# Fitting a minibinder to a bacterial GAF domain

A tryptophan, with its broad two-ring side chain, is the landmark of this site on a bacterial GAF domain-containing protein. Tyrosines, methionines and arginine-bearing loops make up much of the surrounding surface. Nothing here comes from a binding experiment: structures and outcomes alike are computed.

Target sequence: MQMTPEEAIKSLASFASKPIEELKDKICALCCQVTDSTLSYFATMDATEKVLTMVGWSKSAMIHCSMIDKPIIYKIENTGLWGDAVRERKPVITNDYASLVKPTKKGYPDGHVRLRRHMNLPILEGQHIAMVVGVGNKGNEYTLDDAKALKTFMDAAWKTLKPKL

Starting binder, 86 residues: GEEERQEMIRYAEEMIEQLRQGDRKAFIETFGKLVDAVDAAPVPQPLDIAVYFLWMLVEMFGPDMPISNESLIRLVQHILEEIRKM

In silico complex, binder last:
Amino acid sequence: MQMTPEEAIKSLASFASKPIEELKDKICALCCQVTDSTLSYFATMDATEKVLTMVGWSKSAMIHCSMIDKPIIYKIENTGLWGDAVRERKPVITNDYASLVKPTKKGYPDGHVRLRRHMNLPILEGQHIAMVVGVGNKGNEYTLDDAKALKTFMDAAWKTLKPKL
Amino acid sequence: GEEERQEMIRYAEEMIEQLRQGDRKAFIETFGKLVDAVDAAPVPQPLDIAVYFLWMLVEMFGPDMPISNESLIRLVQHILEEIRKM
């Protein structure tokens, strides 16, 4: 059963005074629990809304990140589906990658990738996108309720995280 | 089964060799075959996540991804290690 965003916000409260890396780890774990996902990450946006910097990863992803020599920093213009949350300024859900027809789909590798479900959504401060949060590999389809729950949690989590960045 | 496992091993070994030769196009094509094989079989979660992570990078950036061939080789070596544990 998925954790409610309200339960996740309460669970995060005890981590507000922890070192930033423990806070990042908890936020990613709670993102996974709120959405029944096995992988999560979040990235902060620059002032121009053109560049994202990966800031946090769920533990399921951390071993793979350590194999990469540099921090992952990406320009929105160079991204496929993962940049759509910024371009569209709303949650973007992909439940059936194989049948998705979208100009931003890079389509690599060529061939059939059947069930690589993911969801990305922007977290705003005023009119500015401050952060993008992503989750992946849910065992069933992501829903608009998942997007709402993740947004509710991450809106609160951003307030705790921002002063420590 | 064992036939599927050996097939996955062959693809992962091909991918490593293709990256050593600097052939990213071949690497991505062979990765597509590995993804199909992993998606067609019940695999342990560590292998599924490792393949998902590499797929995310390949889909995010395409063949011009700003990740070194050495880093990509390390990622594929980890995938191969997880396949061998099956």
């Amino acid at each position: 059963m998925q954790m409610t965003p309200e339960e996740a916000i309460k669970s995060l409260a005890s981590f507000a005074s922890k070192p930033i890396e423990e806070l990042k780890d908890k936020i990613c774990a709670l993102c996974c629990q709120v959405t029944d996902s096995t992988l999560s990450y979040f990235a902060t946006m620059d002032a121009t809304e053109k560049v994202l910097t990966m800031v946090g990863w769920s533990k399921s992803a951390m071993i793979h990140c350590s194999m990469i020599d540099k921090p992952i920093i990406y320009k929105i213009e160079n991204t496929g589906l993962w940049g759509d949350a910024v371009r569209e300024r709303k949650p973007v859900i992909t439940n059936d990658y194989a049948s998705l027809v979208k100009p931003t789909k890079k389509g690599y590798p060529d061939g059939h990738v059947r069930l690589r479900r993911h969801m990305n959504l922007p977290i705003l401060e005023g009119q500015h996108i401050a952060m993008v949060v992503g989750v992946g590999n849910k065992g069933n389809e992501y829903t608009l309720d998942d997007a709402k729950a993740l947004k509710t949690f991450m809106d609160a989590a951003w307030k705790t995280l921002k002063p420590k960045l | 089964g064992e036939e599927e496992r050996q097939e996955m091993i062959r693809y992962a070994e091909e991918m490593i060799e293709q990256l050593r030769q600097g052939d990213r196009k071949a690497f991505i094509e062979t990765f597509g075959k590995l993804v199909d094989a992993v998606d067609a079989a019940p695999v342990p979660q560590p292998l599924d996540i490792a393949v998902y992570f590499l797929w995310m990078l390949v889909e995010m950036f395409g063949p011009d991804m700003p990740i070194s061939n050495e880093s990509l080789i390390r990622l594929v070596q980890h995938i191969l290690e997880e396949i061998r544990k099956m």

Every swap is made in the binder, and each step is compared with the incumbent, the best design so far.

## Step 1: glutamate 59 to glutamine, serine 71 to tyrosine, arginine 74 to leucine

The variant is inferior by the score. Binder Glu59, in helix 3, hydrogen-bonds to target Tyr97 and the backbone of Lys106 and Gly107, whereas glutamine only rests against Tyr97. In helix 4, the other swaps remove a hydrogen bond and a salt bridge to target Asp69. These polar losses probably outweigh the new tyrosine's packing.

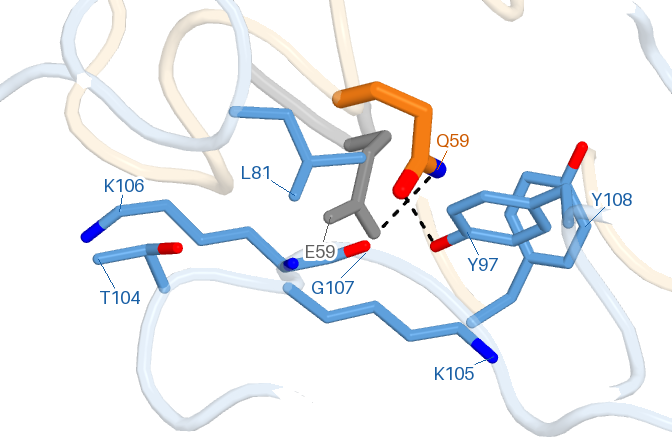
Glutamate 59 to glutamine near target Tyr97, Lys106 and Gly107, with the old side chain gray, the new one orange and target residues blue. Dashes in these pictures mark polar contacts in a single prediction; the text goes by what most predictions agree on, which may be fewer bonds.

## Step 2: alanine 50 to glutamate, phenylalanine 61 to tyrosine, proline 63 to leucine

By the score, this combination is inferior. The glutamate reaches target His64, and the tyrosine preserves phenylalanine's packing on target Ile72 and Tyr74. Leucine gives up proline's contact with target Tyr108 and may also loosen the binder loop.

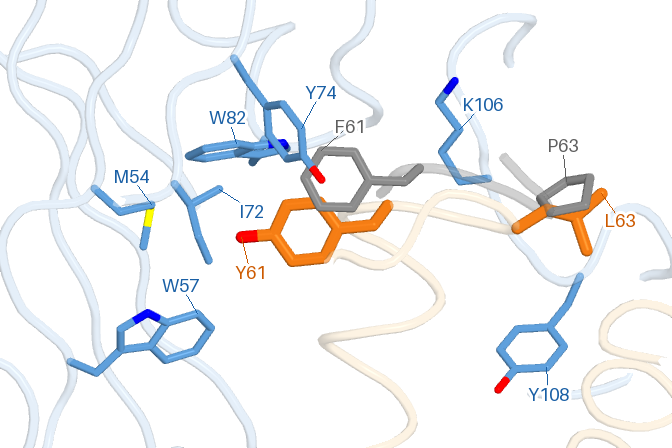
Phenylalanine 61 to tyrosine and proline 63 to leucine, with target Ile72, Tyr74 and Tyr108.

## Step 3: alanine 40 to isoleucine, leucine 57 to isoleucine, leucine 75 to alanine

The score again rates the variant inferior. Binder Ile40 only grazes target His112, while Ile57 meets target Trp57. Shrinking binder Leu75 loses target His64, and the neighboring Arg74 lets go of target Met67, suggesting that helix 4 is less well seated.

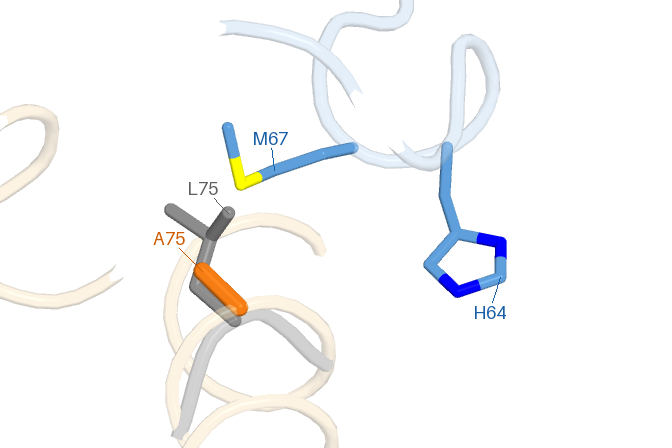
Leucine 75 to alanine beside target His64 and Met67.

## Step 4: tyrosine 52 to phenylalanine, methionine 56 to leucine, leucine 75 to isoleucine

This design is superior by the score and becomes the incumbent, with all three swaps carried forward. Binder Phe52 keeps the ring's packing on target Leu39, Arg116, Gly136 and Asn137, though the hydrogen bond to the Arg117 backbone goes. Binder Leu56 moves from target Trp57 and Trp82 to Tyr41, and Ile75 trades target His64 for Ile68. A better hydrophobic fit is plausible, but no single swap can be credited.

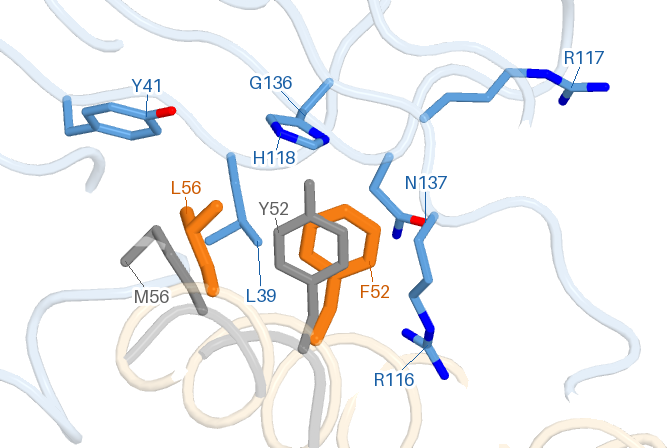
Tyrosine 52 to phenylalanine and methionine 56 to leucine, with target Leu39, Tyr41, Arg116 and Asn137.

## Step 5: isoleucine 49 to histidine, phenylalanine 53 to tryptophan, phenylalanine 61 to glutamine

The result is superior by the score, and all three swaps enter the incumbent. Binder His49 retains only target Thr38 of isoleucine's partners. Binder Trp53 keeps target Trp57 and Ala61, adding Leu39 but leaving His64 and Cys65. Binder Gln61 exchanges target Ile72 for Asn78, a suitably polar neighbor. Meanwhile, binder Glu59 recovers bonds to target Tyr97 and Lys106 that lapsed in step 4, which may contribute.

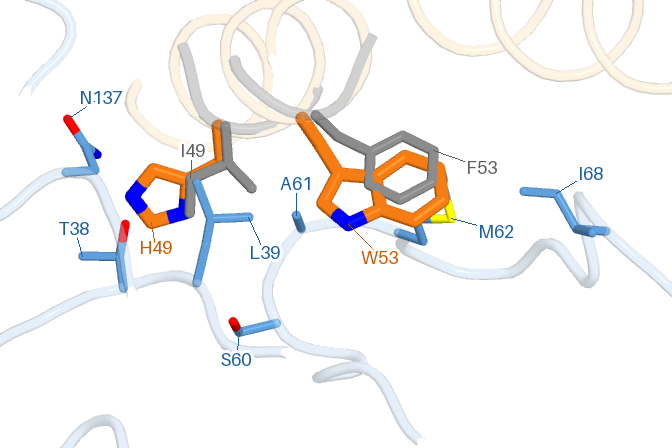
Phenylalanine 53 to tryptophan and isoleucine 49 to histidine, with target Thr38, Leu39 and Ala61.

## Step 6: isoleucine 28 to methionine, leucine 57 to tyrosine, histidine 78 to isoleucine

The variant is far inferior by the score. Binder position 28 slips away from target Tyr108, position 78 loses target Ile63, and the bulky Tyr57 gains nothing. Binder Met60 also loses its backbone bond to target Gly80, so the disturbance seems to spread beyond the swapped residues.

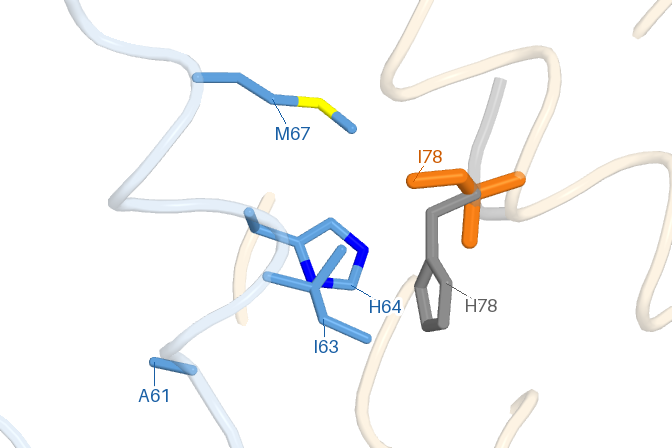
Histidine 78 to isoleucine beside target Ile63 and Met67.

## Step 7: phenylalanine 52 to tyrosine, serine 71 to tyrosine, histidine 78 to phenylalanine

The score is essentially unchanged, and the incumbent stays. Binder Tyr52 bonds to the backbone of target Arg117 and Asn137. Binder Tyr71 replaces a backbone bond to target Met67 with packing on His64 and Ile68, while Phe78 has no lasting contact. Gains and losses may cancel.

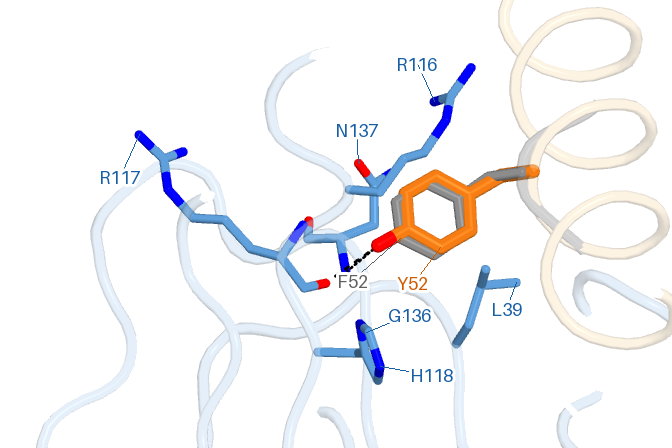
Phenylalanine 52 to tyrosine among target Leu39, Arg116, Arg117 and Asn137.

## Step 8: tryptophan 55 to tyrosine, valine 58 to glutamine, isoleucine 67 to methionine

These swaps leave the design far inferior by the score. Binder Trp55 spans target Tyr97, Val113, Arg116 and His118, but tyrosine reaches only Tyr97. Binder Gln58 finds no partner, Met67 loses target Ile68, and the whole binder shifts. The smaller ring is a likely cause, though it is not tested alone.

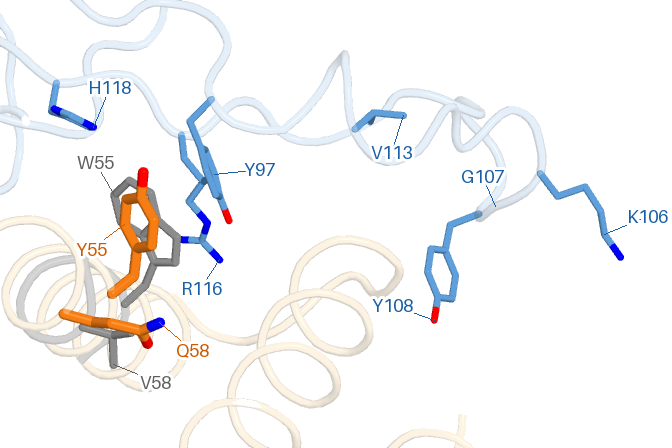
Tryptophan 55 to tyrosine and valine 58 to glutamine, with target Tyr97, Val113, Arg116 and His118.

## Step 9: glycine 62 to isoleucine

On its own, this swap is far inferior by the score. The glycine merely brushes target Lys106, and isoleucine merely brushes Asn78, so direct contacts explain little. Glycine permits backbone angles that a branched residue resists. Strain in the loop could explain why binder Met60 loses target Met54 and Trp55 loses target Val113.

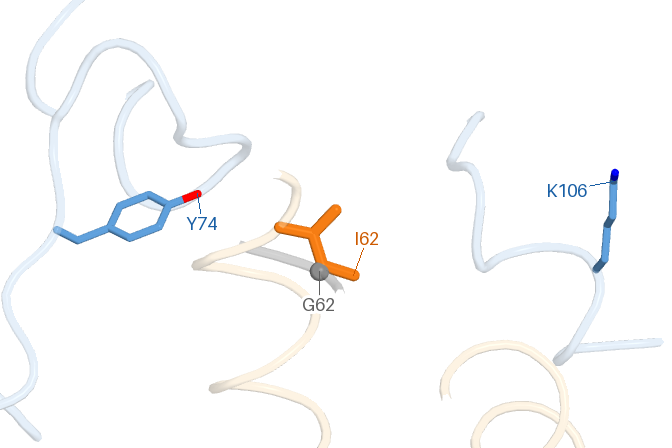
Glycine 62 to isoleucine near target Tyr74 and Lys106.

## Step 10: glutamate 59 to aspartate

Aspartate proves inferior by the score. It keeps the charge and the bonds to target Tyr97, Lys106 and Gly107, but neither packs against Leu81 nor bonds to its backbone. Glutamate's extra methylene apparently supplies the reach to bridge both sides.

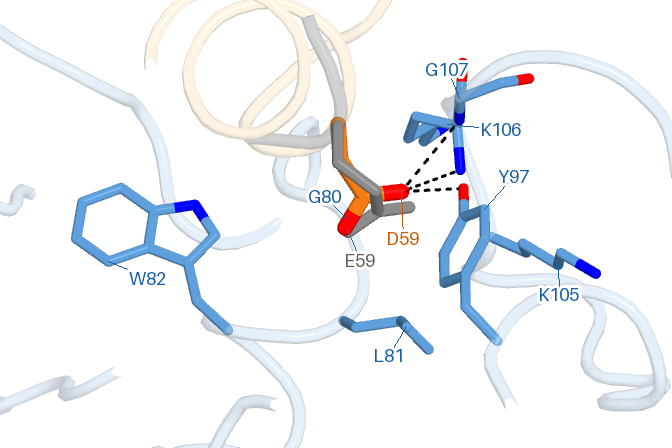
Glutamate 59 to aspartate among target Leu81, Tyr97, Lys106 and Gly107.

## Step 11: proline 46 to isoleucine, glutamine 61 to leucine, serine 71 to valine

By the score, the variant is far inferior. Binder position 46 stays clear of the target, Leu61 loses target Asn78, and Val71 touches target Ile68 but lacks serine's hydroxyl and its bond to the Met67 backbone. Binder Met60 also loses its bond to target Trp82. Nonpolar side chains seem a poor exchange for these polar interactions.

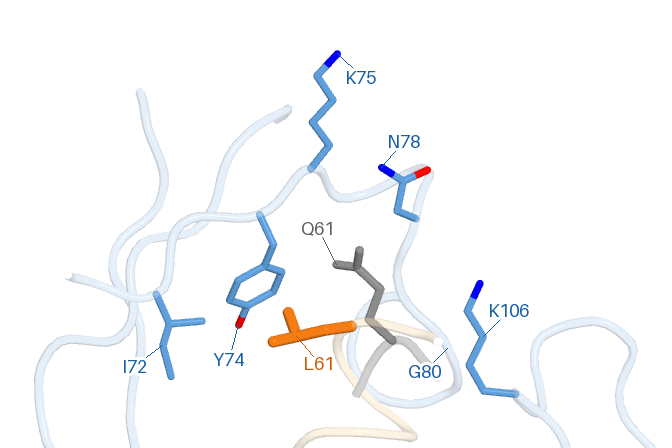
Glutamine 61 to leucine near target Tyr74 and Asn78.

## Step 12: isoleucine 28 to asparagine, phenylalanine 31 to leucine, glycine 62 to histidine

This design is far inferior by the score, and it cannot be placed reliably on the target, so its contacts are unknown. Previously, binder Ile28 lay against target Tyr108, with Phe31 grazing it. Replacing the glycine is a suspect, given step 9, but the two helix 2 swaps could also disturb the fold.

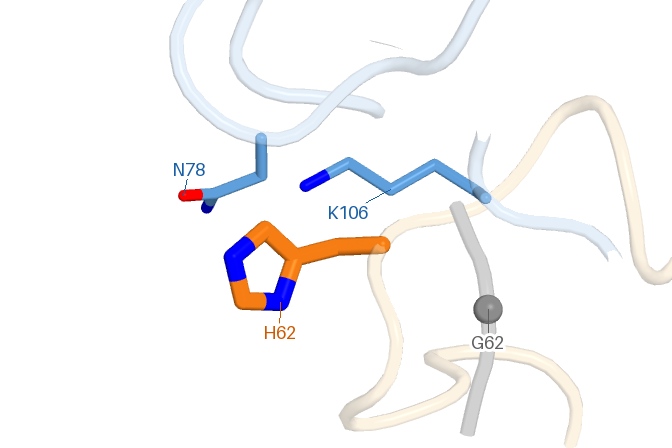
Glycine 62 to histidine near target Asn78 and Lys106, with the variant laid onto the earlier design's pose.

## Step 13: leucine 56 to phenylalanine, glutamate 59 to tryptophan, histidine 78 to tyrosine

The three aromatic swaps are inferior by the score. Binder Phe56 trades target His118 for Trp82, and Tyr78 trades target Ile63 for Met62. Binder Trp59 lies along target Tyr97 and the Lys106 loop but makes none of glutamate's hydrogen bonds. As in step 1, packing appears not to replace a carboxylate that accepts bonds from backbone amides.

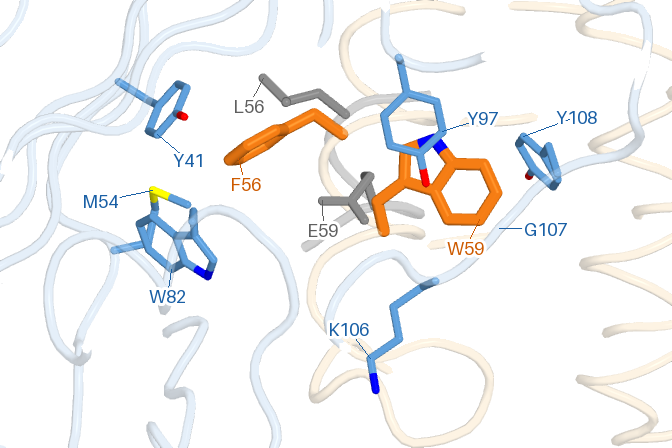
Glutamate 59 to tryptophan and leucine 56 to phenylalanine, with target Tyr41, Trp82, Tyr97 and Lys106.

## Step 14: leucine 56 to glutamine, methionine 60 to isoleucine, glutamine 61 to leucine

The score marks this variant as far inferior. Binder Met60 nestles among target Tyr41, Met54, Tyr74 and Trp82, with backbone bonds to Gly80 and Trp82. The shorter, branched isoleucine loses Met54 and both bonds, suggesting that this pocket suits a long, flexible chain. Binder Gln56 also loses target His118, and Leu61 loses target Asn78, so the blame may be shared.

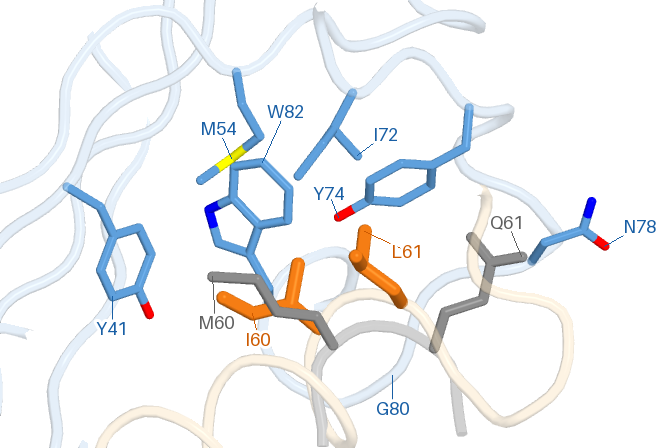
Methionine 60 to isoleucine and glutamine 61 to leucine, with target Met54, Tyr74, Asn78 and Trp82.

## Step 15: tryptophan 53 to phenylalanine

This single swap is far superior by the score and joins the incumbent. Phenylalanine keeps target Leu39, Trp57 and Ala61 while adding Tyr41 and Ile63, so the smaller ring presumably settles more fully into the hydrophobic patch. It is also the starting residue: step 5 may have succeeded despite its tryptophan.

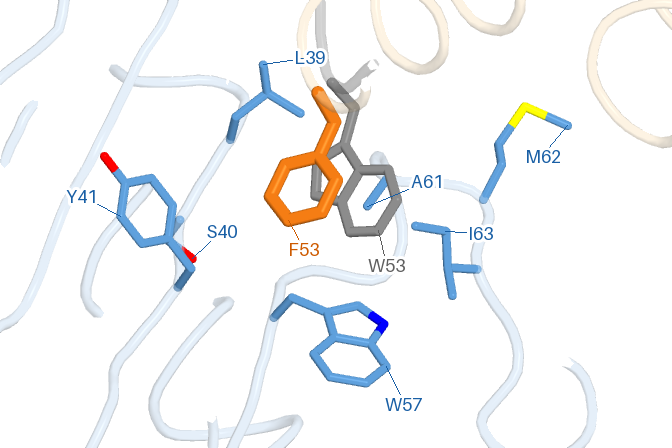
Tryptophan 53 to phenylalanine among target Leu39, Tyr41, Trp57, Ala61 and Ile63.

## Step 16: aspartate 36 to glutamate, phenylalanine 52 to glutamine, arginine 74 to phenylalanine

Against the new incumbent, the variant is far inferior by the score. Binder position 36 remains peripheral. Binder Gln52 gains a bond to target Asn137 but loses the ring's packing on Arg116, and Phe74 loses arginine's bond to the target Met67 backbone. Either loss could matter.

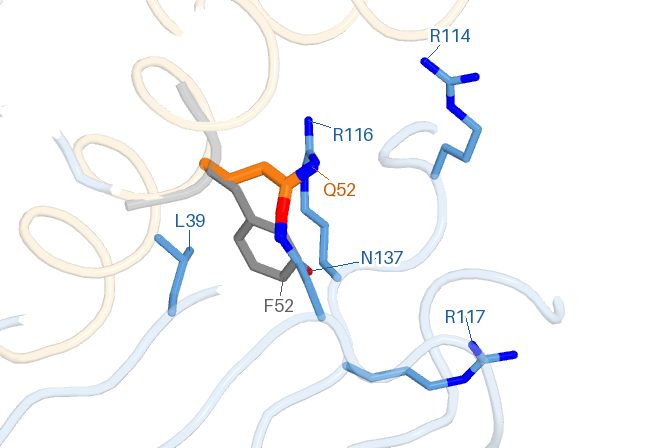
Phenylalanine 52 to glutamine near target Leu39, Arg116 and Asn137.

## Step 17: alanine 50 to phenylalanine

The score rates the two designs about level, so alanine stays. The ring keeps target Met62 and adds Ile63, but binder His78 loses target Met62. This position seems to have room for bulk without rewarding it.

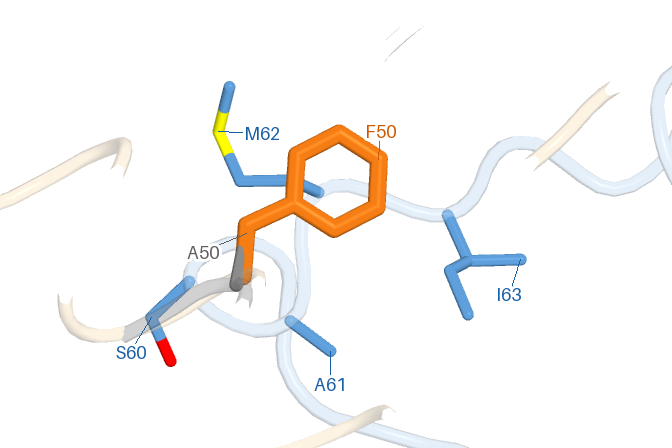
Alanine 50 to phenylalanine beside target Met62 and Ile63.

## Step 18: proline 46 to threonine, phenylalanine 53 to leucine, leucine 56 to phenylalanine

This combination is far inferior by the score. Binder Thr46 only skims the target. Binder Leu53 loses target Tyr41, while Phe56 adds both Tyr41 and Leu39, and His49 loses its bond to target Thr38. Moving the ring one helical turn apparently fails to reproduce the fit.

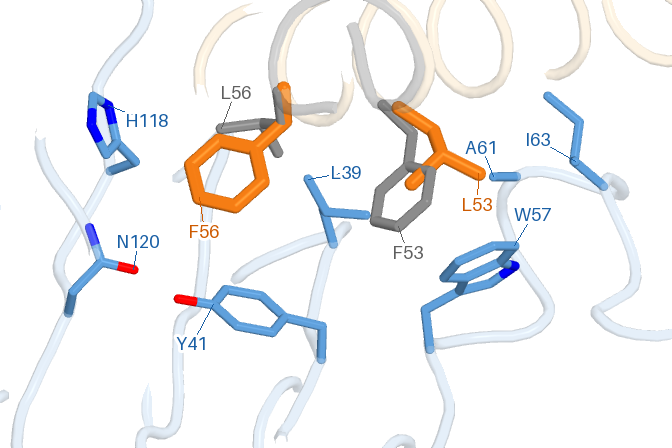
Phenylalanine 53 to leucine and leucine 56 to phenylalanine, with target Leu39, Tyr41, Trp57 and His118.

## The resulting design

The best design is that of step 15, far superior to the start by the score and with a confidently predicted interface. It carries five swaps: isoleucine 49 to histidine, tyrosine 52 to phenylalanine, methionine 56 to leucine, phenylalanine 61 to glutamine and leucine 75 to isoleucine.

Final sequence: GEEERQEMIRYAEEMIEQLRQGDRKAFIETFGKLVDAVDAAPVPQPLDHAVFFLWLLVEMQGPDMPISNESLIRIVQHILEEIRKM

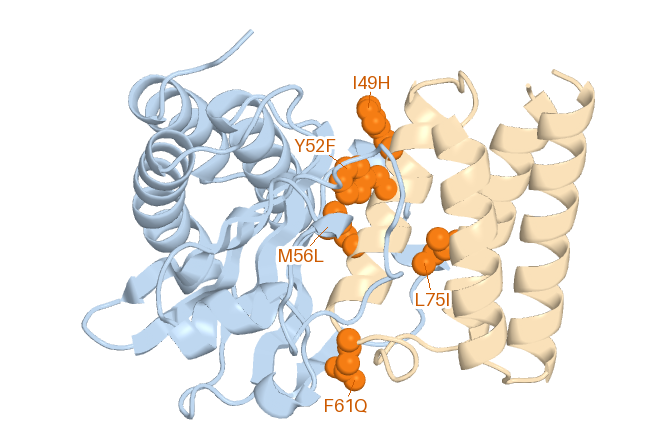
The final complex, with the target pale blue, the binder pale orange and side chains that differ from the start as orange spheres.

## What this target wants

The predictions favor an interface carried by binder helix 3. Single swaps give the clearest guidance: phenylalanine over tryptophan at 53 for the patch around target Trp57, glutamate over aspartate at 59 to bridge target Leu81, Tyr97 and the Lys106 loop, and glycine at 62.

Grouped swaps suggest, less firmly, an aromatic ring at 52 against target Arg116, tryptophan at 55 beside target Tyr97 and His118, leucine at 56, and methionine at 60 in the target Trp82 pocket. At the edges, the predictions favor keeping polar groups: binder Gln61 beside target Asn78, and binder Ser71 and Arg74 bonding to the target Met67 backbone.

They disfavor shrinking the residues at 55 and 60, enlarging the loop glycine, and trading the hydrogen bonds at 59 for bulk. Extra contact alone, as at position 50, is no assurance of stronger predicted binding.